Student: How can an antibody grip a site where greasy side chains lie beside charged ones? The target here is a polyketide cyclase/dehydrase, and the binder is an Fv, numbered sequentially along VH and VL.

Target: MEQATSQIPASPDAIRHALLDALSLPEWNEAFLSIDGPARPTVGTPYALRVRPGFTGTLVYTVIEPDRVEMEWDVPGFHETGSWTLGPTGRVTHAFAQTGPLATVLRPAYRGIAAVRLDRLANRLAQLTRAA

Starting design: VH: QVQLVQSGAEVKKPGASVKVSCKASGYIYPDDFINWVRQATGQGLEWMGWMLFALGITGYAQKFQGRVTMTRNTSISTAYMELSSLRSEDTAVYYCARAGFGILDPESGGMDVWGQGTTVTVSS VL: QSVLTQPPSVSAAPGQKVTISCSGSSSKTGRLYVYWYQQLPGTAPKLLIYSNNKRASGIPDRFSGSKSGTSATLGITGLQTGDEADYYCGTEEDSLDDAYVFGGGTKLTVL

The two are predicted to dock like this:
């Protein structure tokens, strides 16, 4: 299980909206090539996912709450469960676990990725703020 | 530092199969993909598929689905591509090429090491 | 199957500049990386440019790449006779079941 915490200079509502913008996840998640499905996520609805370098998979939101978002995604041989916990001042904790034979091959390369994902999320939010 | 050395030229009749080998010297990282690419005389490059070397997981181009099989023997660092039900249109040079896995570094997906090529001639 | 369109040929004199285009018809775009390959006569392809605009190891800076949307460009300045080759673009693909696709290739003639 990998975990990191970061202070993101954005409102908790803005952070949550970015996490729930499923169709824009490829803008900042390192693995995603594309995602397709409903614009607004609901718990249990599968999204069609394409993952580098060309895997086809599925992403599902499993928890959608004011201070917590959980999602799972998989490709052949790889399954990730992940959570994002939102503090009131923009403090965000991301944790994930990966299983399957492809996850075992990739484990050394995924070390520290929780912090990288938090940095990418922060950069995405900074971009959205400048555009507004 | 990785070199890819392919098996020698093959001459086949229509309906036969061919199996081309690609031996790596130097390091093969667990997340390296071996790609197969072919080129008919005077024609462009055509991607056939990839194989994750460590696990043997494959993805085949739609055009070759059902006719191509990619395998490996990790103990001798060798990848294989087998193409069945050969036709004269399959006459080409077949290349193996290494690419890194882009899932963690989206800037690393290029085919940066290529074999010398294997000529396969299909004639009656 | 996805199509990457390149001009069949381009030509220019030694010392001049040339550009080679690569245009996609993909229905979903944005994060797909473009790669450029040089194939000298009688040899295997060689990676020139990865990730749209980064030069592979050992590639001189007179080779450059750029991408805008579904369109990419390879630029070559200070042309030399040794640059005469076929040039291919390639990309990851998300609109078809194929994971990778090459353009049709461009023959560069240095006159």
């Amino acid at each position: 299980m990998e975990q990191a915490t970061s202070q993101i200079p954005a409102s908790p509502d803005a952070i949550r909206h970015a996490l729930l913008d499923a169709l824009s996840l490829p803008e900042w998640n390192e693995a995603f090539l594309s995602i397709d499905g409903p614009a607004r996520p609901t718990v249990g609805t599968p999204y069609a996912l394409r993952v580098r370098p060309g895997f086809t998979g599925t992403l599902v939101y499993t928890v959608i709450e004011p201070d917590r978002v959980e999602m799972e995604w998989d490709v052949p041989g790889f399954h990730e469960t992940g959570s994002w916990t939102l503090g009131p001042t923009g403090r965000v904790t991301h944790a994930f676990a990966q299983t399957g034979p492809l996850a075992t091959v990739l484990r050394p390369a995924y070390r520290g990725i929780a912090a990288v994902r938090l940095d990418r999320l922060a950069n995405r939010l900074a971009q959205l703020t400048r555009a507004a | 530092q990785v070199q890819l050395v392919q098996s020698g030229a093959e001459v086949k009749k229509p309906g036969a199969s061919v199996k081309v080998s690609c031996k790596a010297s130097g390091y093969i990282y667990p997340d390296d993909f071996i790609n197969w690419v072919r080129q008919a005389t005077g024609q462009g490059l055509e991607w056939m598929g990839w194989m994750l070397f460590a696990l043997g997981i494959t993805g085949y181009a739609q055009k070759f689905q059902g006719r191509v099989t990619m395998t490996r023997n990790t103990s001798i660092s060798t990848a294989y591509m087998e193409l069945s039900s050969l036709r004269s249109e399959d006459t080409a040079v077949y290349y193996c090429a290494r690419a890194g896995f882009g899932i963690l570094d989206p800037e690393s997906g290029g085919m940066d090491v290529w074999g010398q090529g294997t000529t396969v001639t299909v004639s009656s | 199957q996805s199509v990457l369109t390149q001009p069949p040929s381009v030509s220019a004199a030694p010392g001049q500049k040339v550009t080679i285009s690569c245009s996609g018809s993909s229905s979903k775009t944005g994060r797909l990386y473009v790669y450029w390959y040089q194939q000298l006569p009688g040899t295997a392809p060689k990676l020139l440019i990865y990730s749209n605009n980064k030069r592979a190891s050992g590639i001189p800076d007179r080779f450059s790449g750029s991408k805008s949307g579904t369109s990419a460009t390879l630029g070559i300045t200070g042309l030399q006779t040794g640059d005469e080759a076929d040039y291919y673009c390639g990309t990851e693909e998300d609109s078809l079941d194929d994971a990778y696709v090459f353009g049709g290739g461009t023959k560069l003639t240095v006159l």

Tutor: It has to cover nonpolar surface without stranding a charge away from water or a partner. All the structures and outcomes here are computed predictions, and none comes from an assay.

Student: With the starting design as the current lead, does VL E92->W weaken or strengthen predicted binding?

Tutor: It weakens it. The glutamate rests against target L33 and forms a salt bridge with target R52. Tryptophan gives no reliable pose, plausibly because it removes that charge pairing and adds bulk.

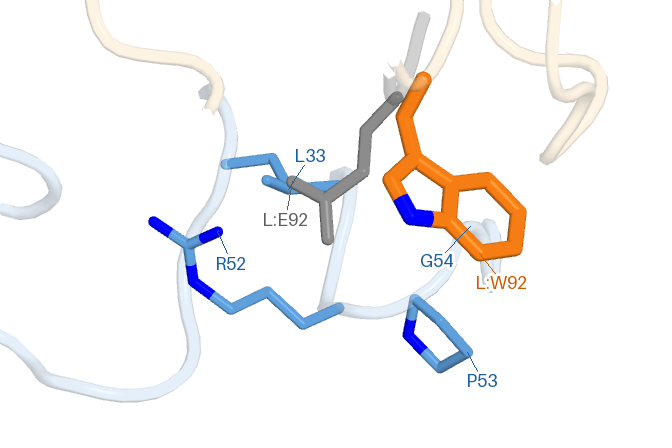
VL E92->W is overlaid on the earlier pose near target L33, R52, P53 and G54, with the old side chain gray, the new one orange and target residues blue. Throughout, dashed lines are the polar contacts of just the one model drawn; the text counts only contacts that most of the models share.

Student: Is VL D94->N expected to keep, gain or lose binding?

Tutor: Likely to keep it. Either side chain only grazes target S34 and R50, so this charge seems to matter little. A tie leaves the current lead in place.

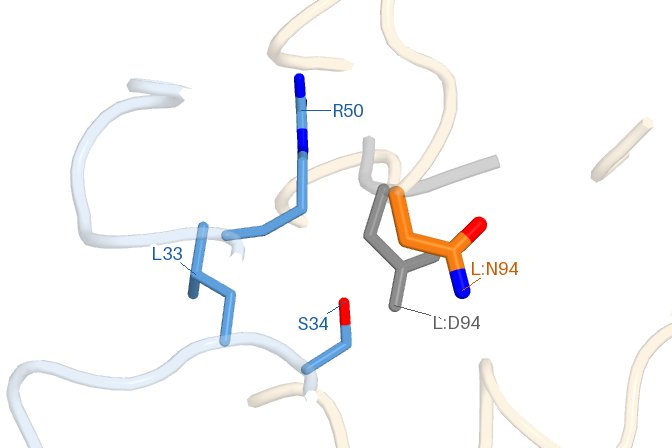
VL D94->N is shown with target L33, S34 and R50.

Student: Weaker or stronger in the predictions: the binder with VL L32->H?

Tutor: Neither. Leucine just brushes target L33, and histidine makes no lasting contact, so there seems little to lose. Elsewhere, VH P30 picks up target V105 while VH F33 leaves target F55.

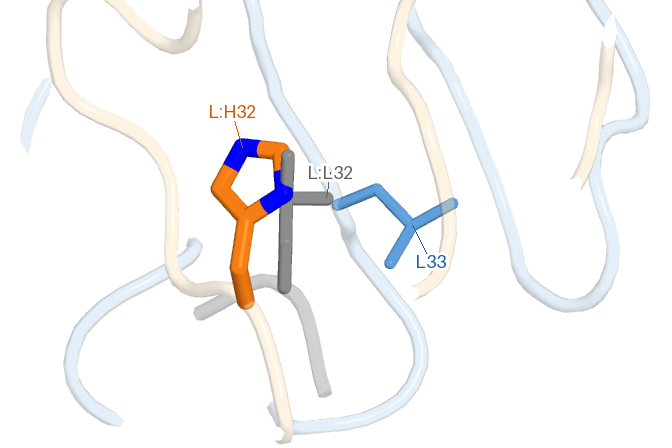
VL L32->H is shown with target L33.

Student: Does VH L55->V weaken or strengthen modelled binding?

Tutor: It weakens it. Leucine lies against target P101, L102 and V105, a nonpolar helical patch. The valine variant cannot be placed with confidence; its shorter, beta-branched side chain may fail to reach that patch.

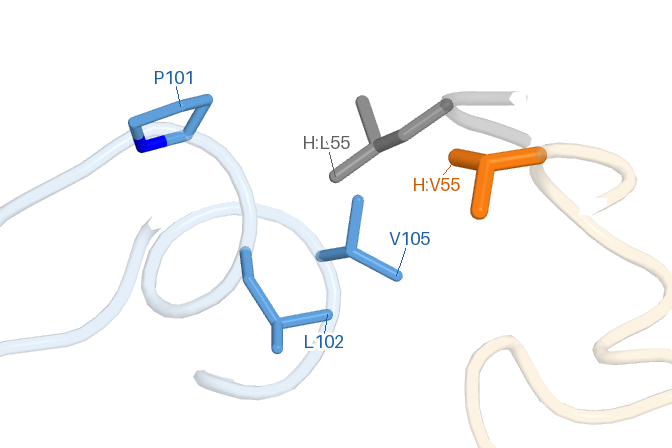
VH L55->V is shown with target P101, L102 and V105.

Student: Should I expect VH I103->R to keep, gain or lose binding?

Tutor: Expect it to keep binding. Isoleucine touches target V51, L106 and Y110, whereas arginine finds no steady partner. Other packing is lost too, but VH F101 gains target Y110 and VH E107 forms a salt bridge with target R120, which may compensate.

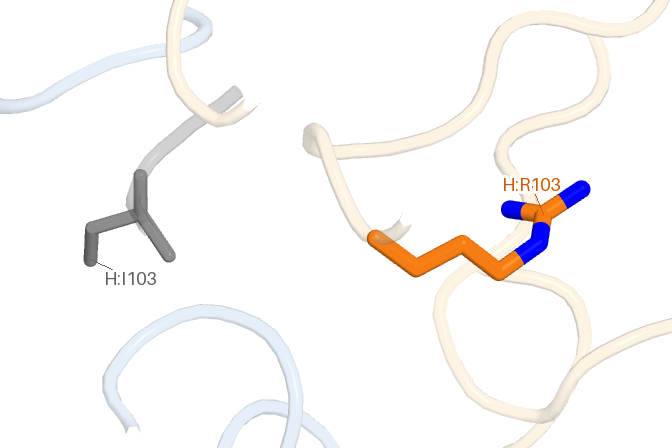
VH I103->R is shown with the old binder overlaid on the new pose.

Student: Weaker or stronger: the binder with VH L104->K?

Tutor: Stronger, by prediction, and it becomes the current lead. Leucine sits against target A109, Y110 and I113; lysine instead donates a hydrogen bond to the backbone of target R111. The pose shifts, adding a backbone hydrogen bond between VH F101 and target R52 while shedding some VL contacts. Lysine's long, flexible chain may suit a spot where polar backbone borders nonpolar surface.

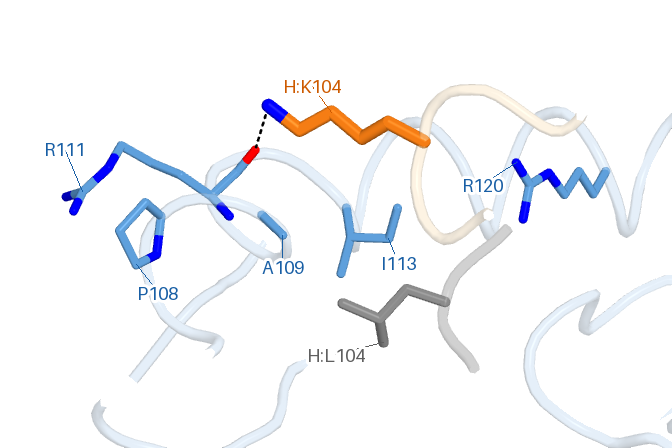
VH L104->K is shown near target P108, A109, R111, I113 and R120, with the old binder overlaid on the new pose.

Student: With that lysine carried forward, does VH F33->P weaken or strengthen computed binding?

Tutor: It weakens it. The phenyl ring leans on target P53, and proline holds no stable contact. The salt bridge from VL R31 to target E27 also goes. Losing the ring and constraining the backbone could both contribute.

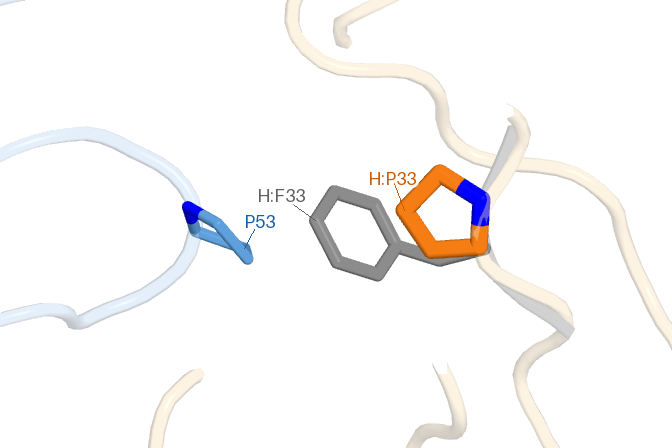
VH F33->P is shown with target P53.

Student: Is the VH L55->K variant expected to keep, gain or lose binding?

Tutor: It is expected to lose a great deal. Leucine covers target L102 and V105, and lysine yields no trustworthy pose. Taken with valine, this suggests that the patch needs both reach and a nonpolar tip.

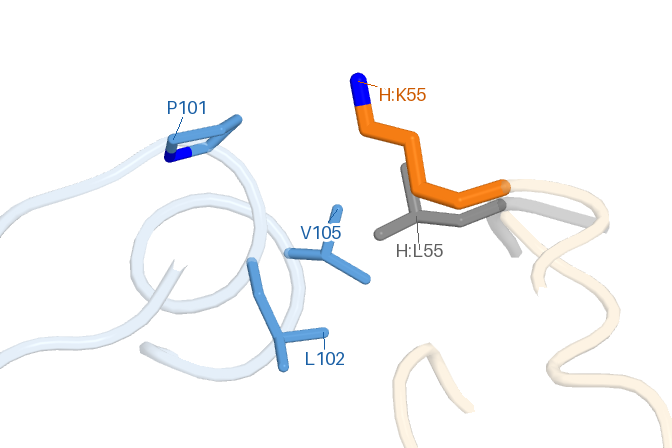
VH L55->K is shown with target P101, L102 and V105.

Student: Weaker or stronger, as modelled: VH P30->M?

Tutor: Neither. Proline touches target V105 and P108, and methionine keeps only V105. Changes elsewhere seem to balance: target F55, for example, gains VH F33 but loses VH F101.

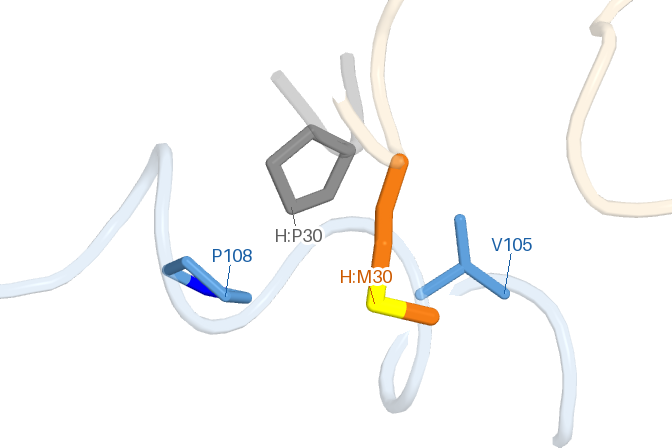
VH P30->M is shown with target V105 and P108.

Student: Does VH D31->M weaken or strengthen predicted binding?

Tutor: It strengthens it greatly, and the substitution joins the current lead. Aspartate touches only target A109, while methionine spreads across target V105, L106, P108 and A109. A flexible nonpolar chain probably suits this helical face better than a carboxylate, which is costly to strip of water. The pose shifts too, bringing VH F33, W50 and L52 onto target F55, G54 and V105, respectively, although VH F101 loses its hydrogen bond.

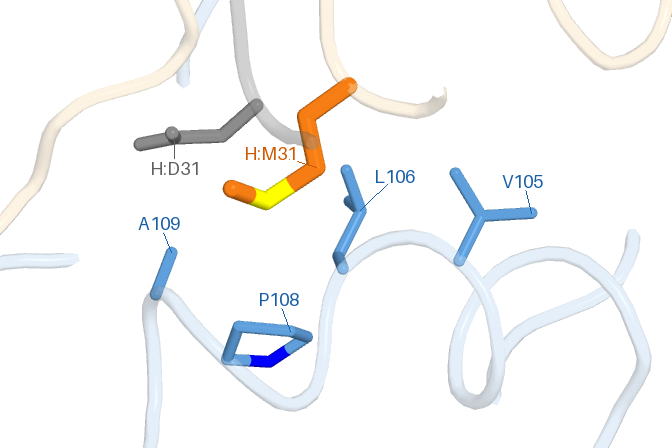
VH D31->M is shown with target V105, L106, P108 and A109.

Student: Would VL L96->N be expected to keep, gain or lose binding?

Tutor: A gain is expected, so it is carried forward too. Leucine only skims target R50, and asparagine has no settled contact. VH I57 newly meets target L102, but the contacts at the substituted position do not explain the gain.

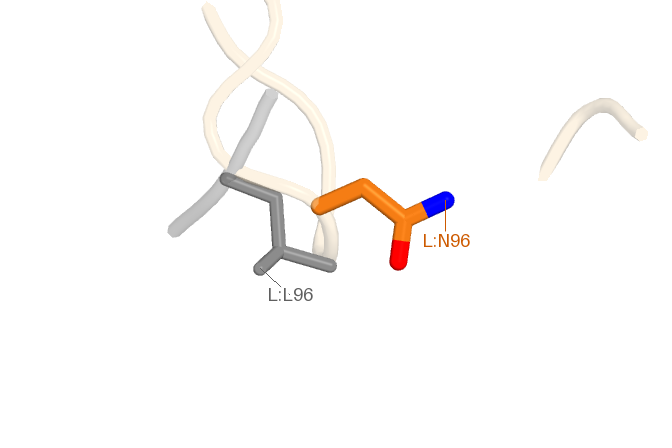
VL L96->N is shown in close-up.

Student: Weaker or stronger by computation: the binder with VL D97->Y?

Tutor: Neither, and aspartate stays. It lies against target R50 and makes a backbone hydrogen bond to it, while tyrosine hardly reaches that residue. Why the loss is tolerated is unclear.

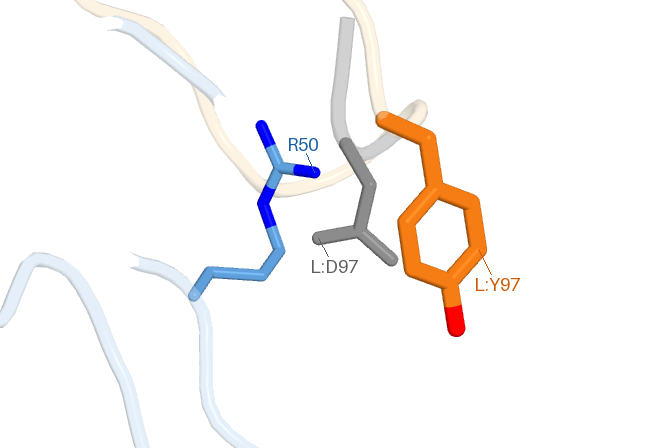
VL D97->Y is shown with target R50.

Student: Does VL E92->L weaken or strengthen modelled binding?

Tutor: It weakens it severely, leaving no dependable pose. Leucine could in principle mimic glutamate's packing against target L33, but not its salt bridge with target R52. Since tryptophan also fares poorly, the missing charge is a likelier cause than bulk alone.

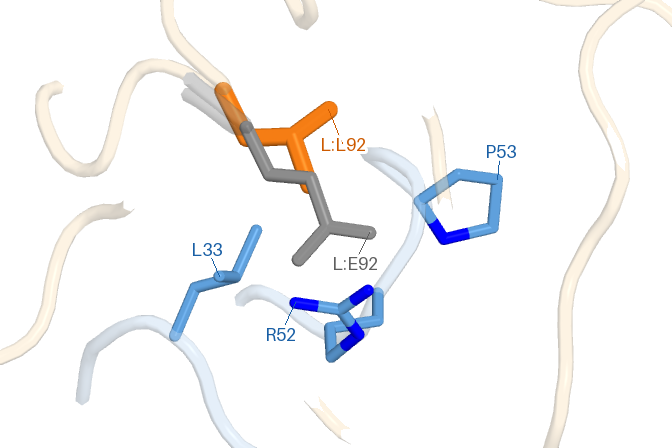
VL E92->L is shown with target L33, R52 and P53.

Student: Is VH W50->M predicted to keep, gain or lose binding?

Tutor: A large loss is predicted. Tryptophan spans target P53, G54 and F55, and methionine misses G54. Packing also rearranges elsewhere, with VH M31 losing target P108. Glycine has no side chain, so a broad, flat ring may be especially good at covering this stretch.

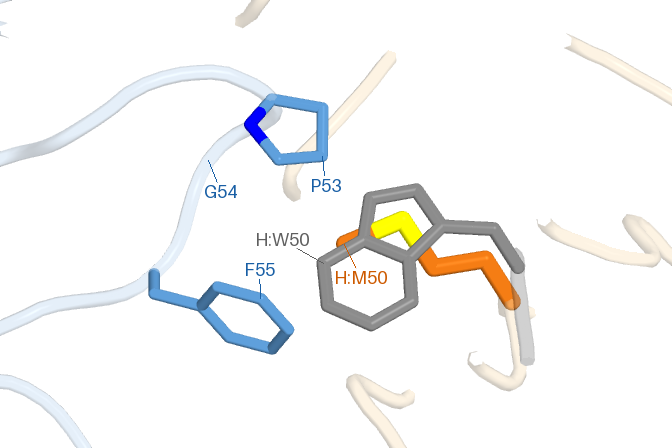
VH W50->M is shown with target P53, G54 and F55.

Student: Weaker or stronger: the binder with VH W50->Y?

Tutor: Weaker, the predictions say. Of the target residues beneath tryptophan, tyrosine retains only P53. The setback is smaller than with methionine, hinting that a flat ring helps but that the larger indole fits best.

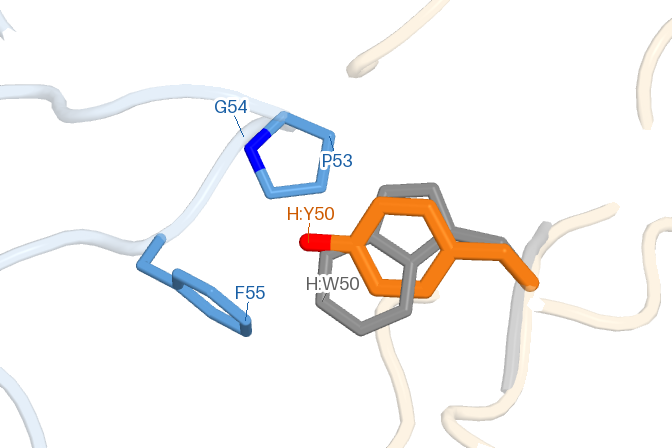
VH W50->Y is shown with target P53, G54 and F55.

Student: Does VH F101->W weaken or strengthen computed binding?

Tutor: It weakens it sharply. Phenylalanine nestles among target R52, P53, L106, A109 and Y110. Tryptophan gains target F55 but gives up A109 and Y110, while VH M31, L52 and I57 each lose a helical contact. The larger ring may wedge the surfaces apart.

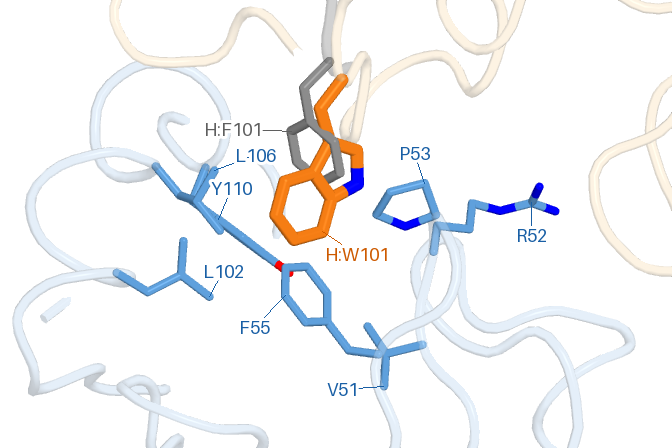
VH F101->W is shown with target V51, R52, P53, F55, L102, L106 and Y110.

Student: Which variant ranks highest overall?

Tutor: The one combining VH D31->M, VH L104->K and VL L96->N. It is predicted to bind far better than the start, with a confidently modelled interface.

Final design: VH: QVQLVQSGAEVKKPGASVKVSCKASGYIYPMDFINWVRQATGQGLEWMGWMLFALGITGYAQKFQGRVTMTRNTSISTAYMELSSLRSEDTAVYYCARAGFGIKDPESGGMDVWGQGTTVTVSS VL: QSVLTQPPSVSAAPGQKVTISCSGSSSKTGRLYVYWYQQLPGTAPKLLIYSNNKRASGIPDRFSGSKSGTSATLGITGLQTGDEADYYCGTEEDSNDDAYVFGGGTKLTVL

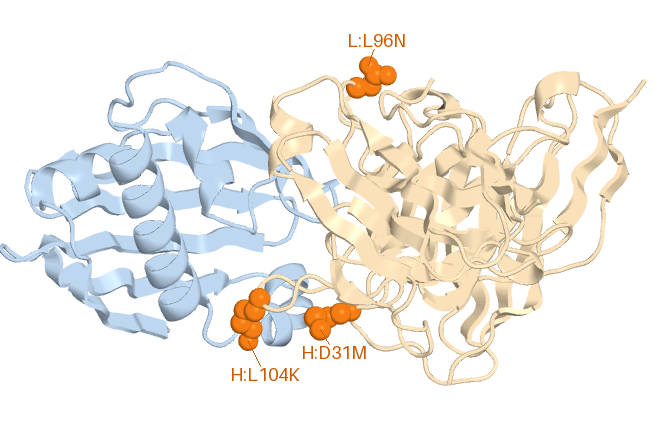
The final complex has the target in pale blue, the binder in pale orange and the side chains that differ from the start as orange spheres.

Student: So what does this target want from a binder?

Tutor: The predictions favor nonpolar side chains with enough reach, VH M31 and L55, on the helical patch around target V105. They favor fitted aromatics around target P53: phenylalanine at VH 33 and 101, and tryptophan at VH 50. Among polar residues, they favor VL E92 paired with target R52, VH K104 reaching the backbone of target R111 and, for less clear reasons, VL N96.

They argue against shortening or charging VH L55, leaving an acid at VH 31, putting proline at VH 33, shrinking VH W50, enlarging VH F101 or making VL E92 nonpolar.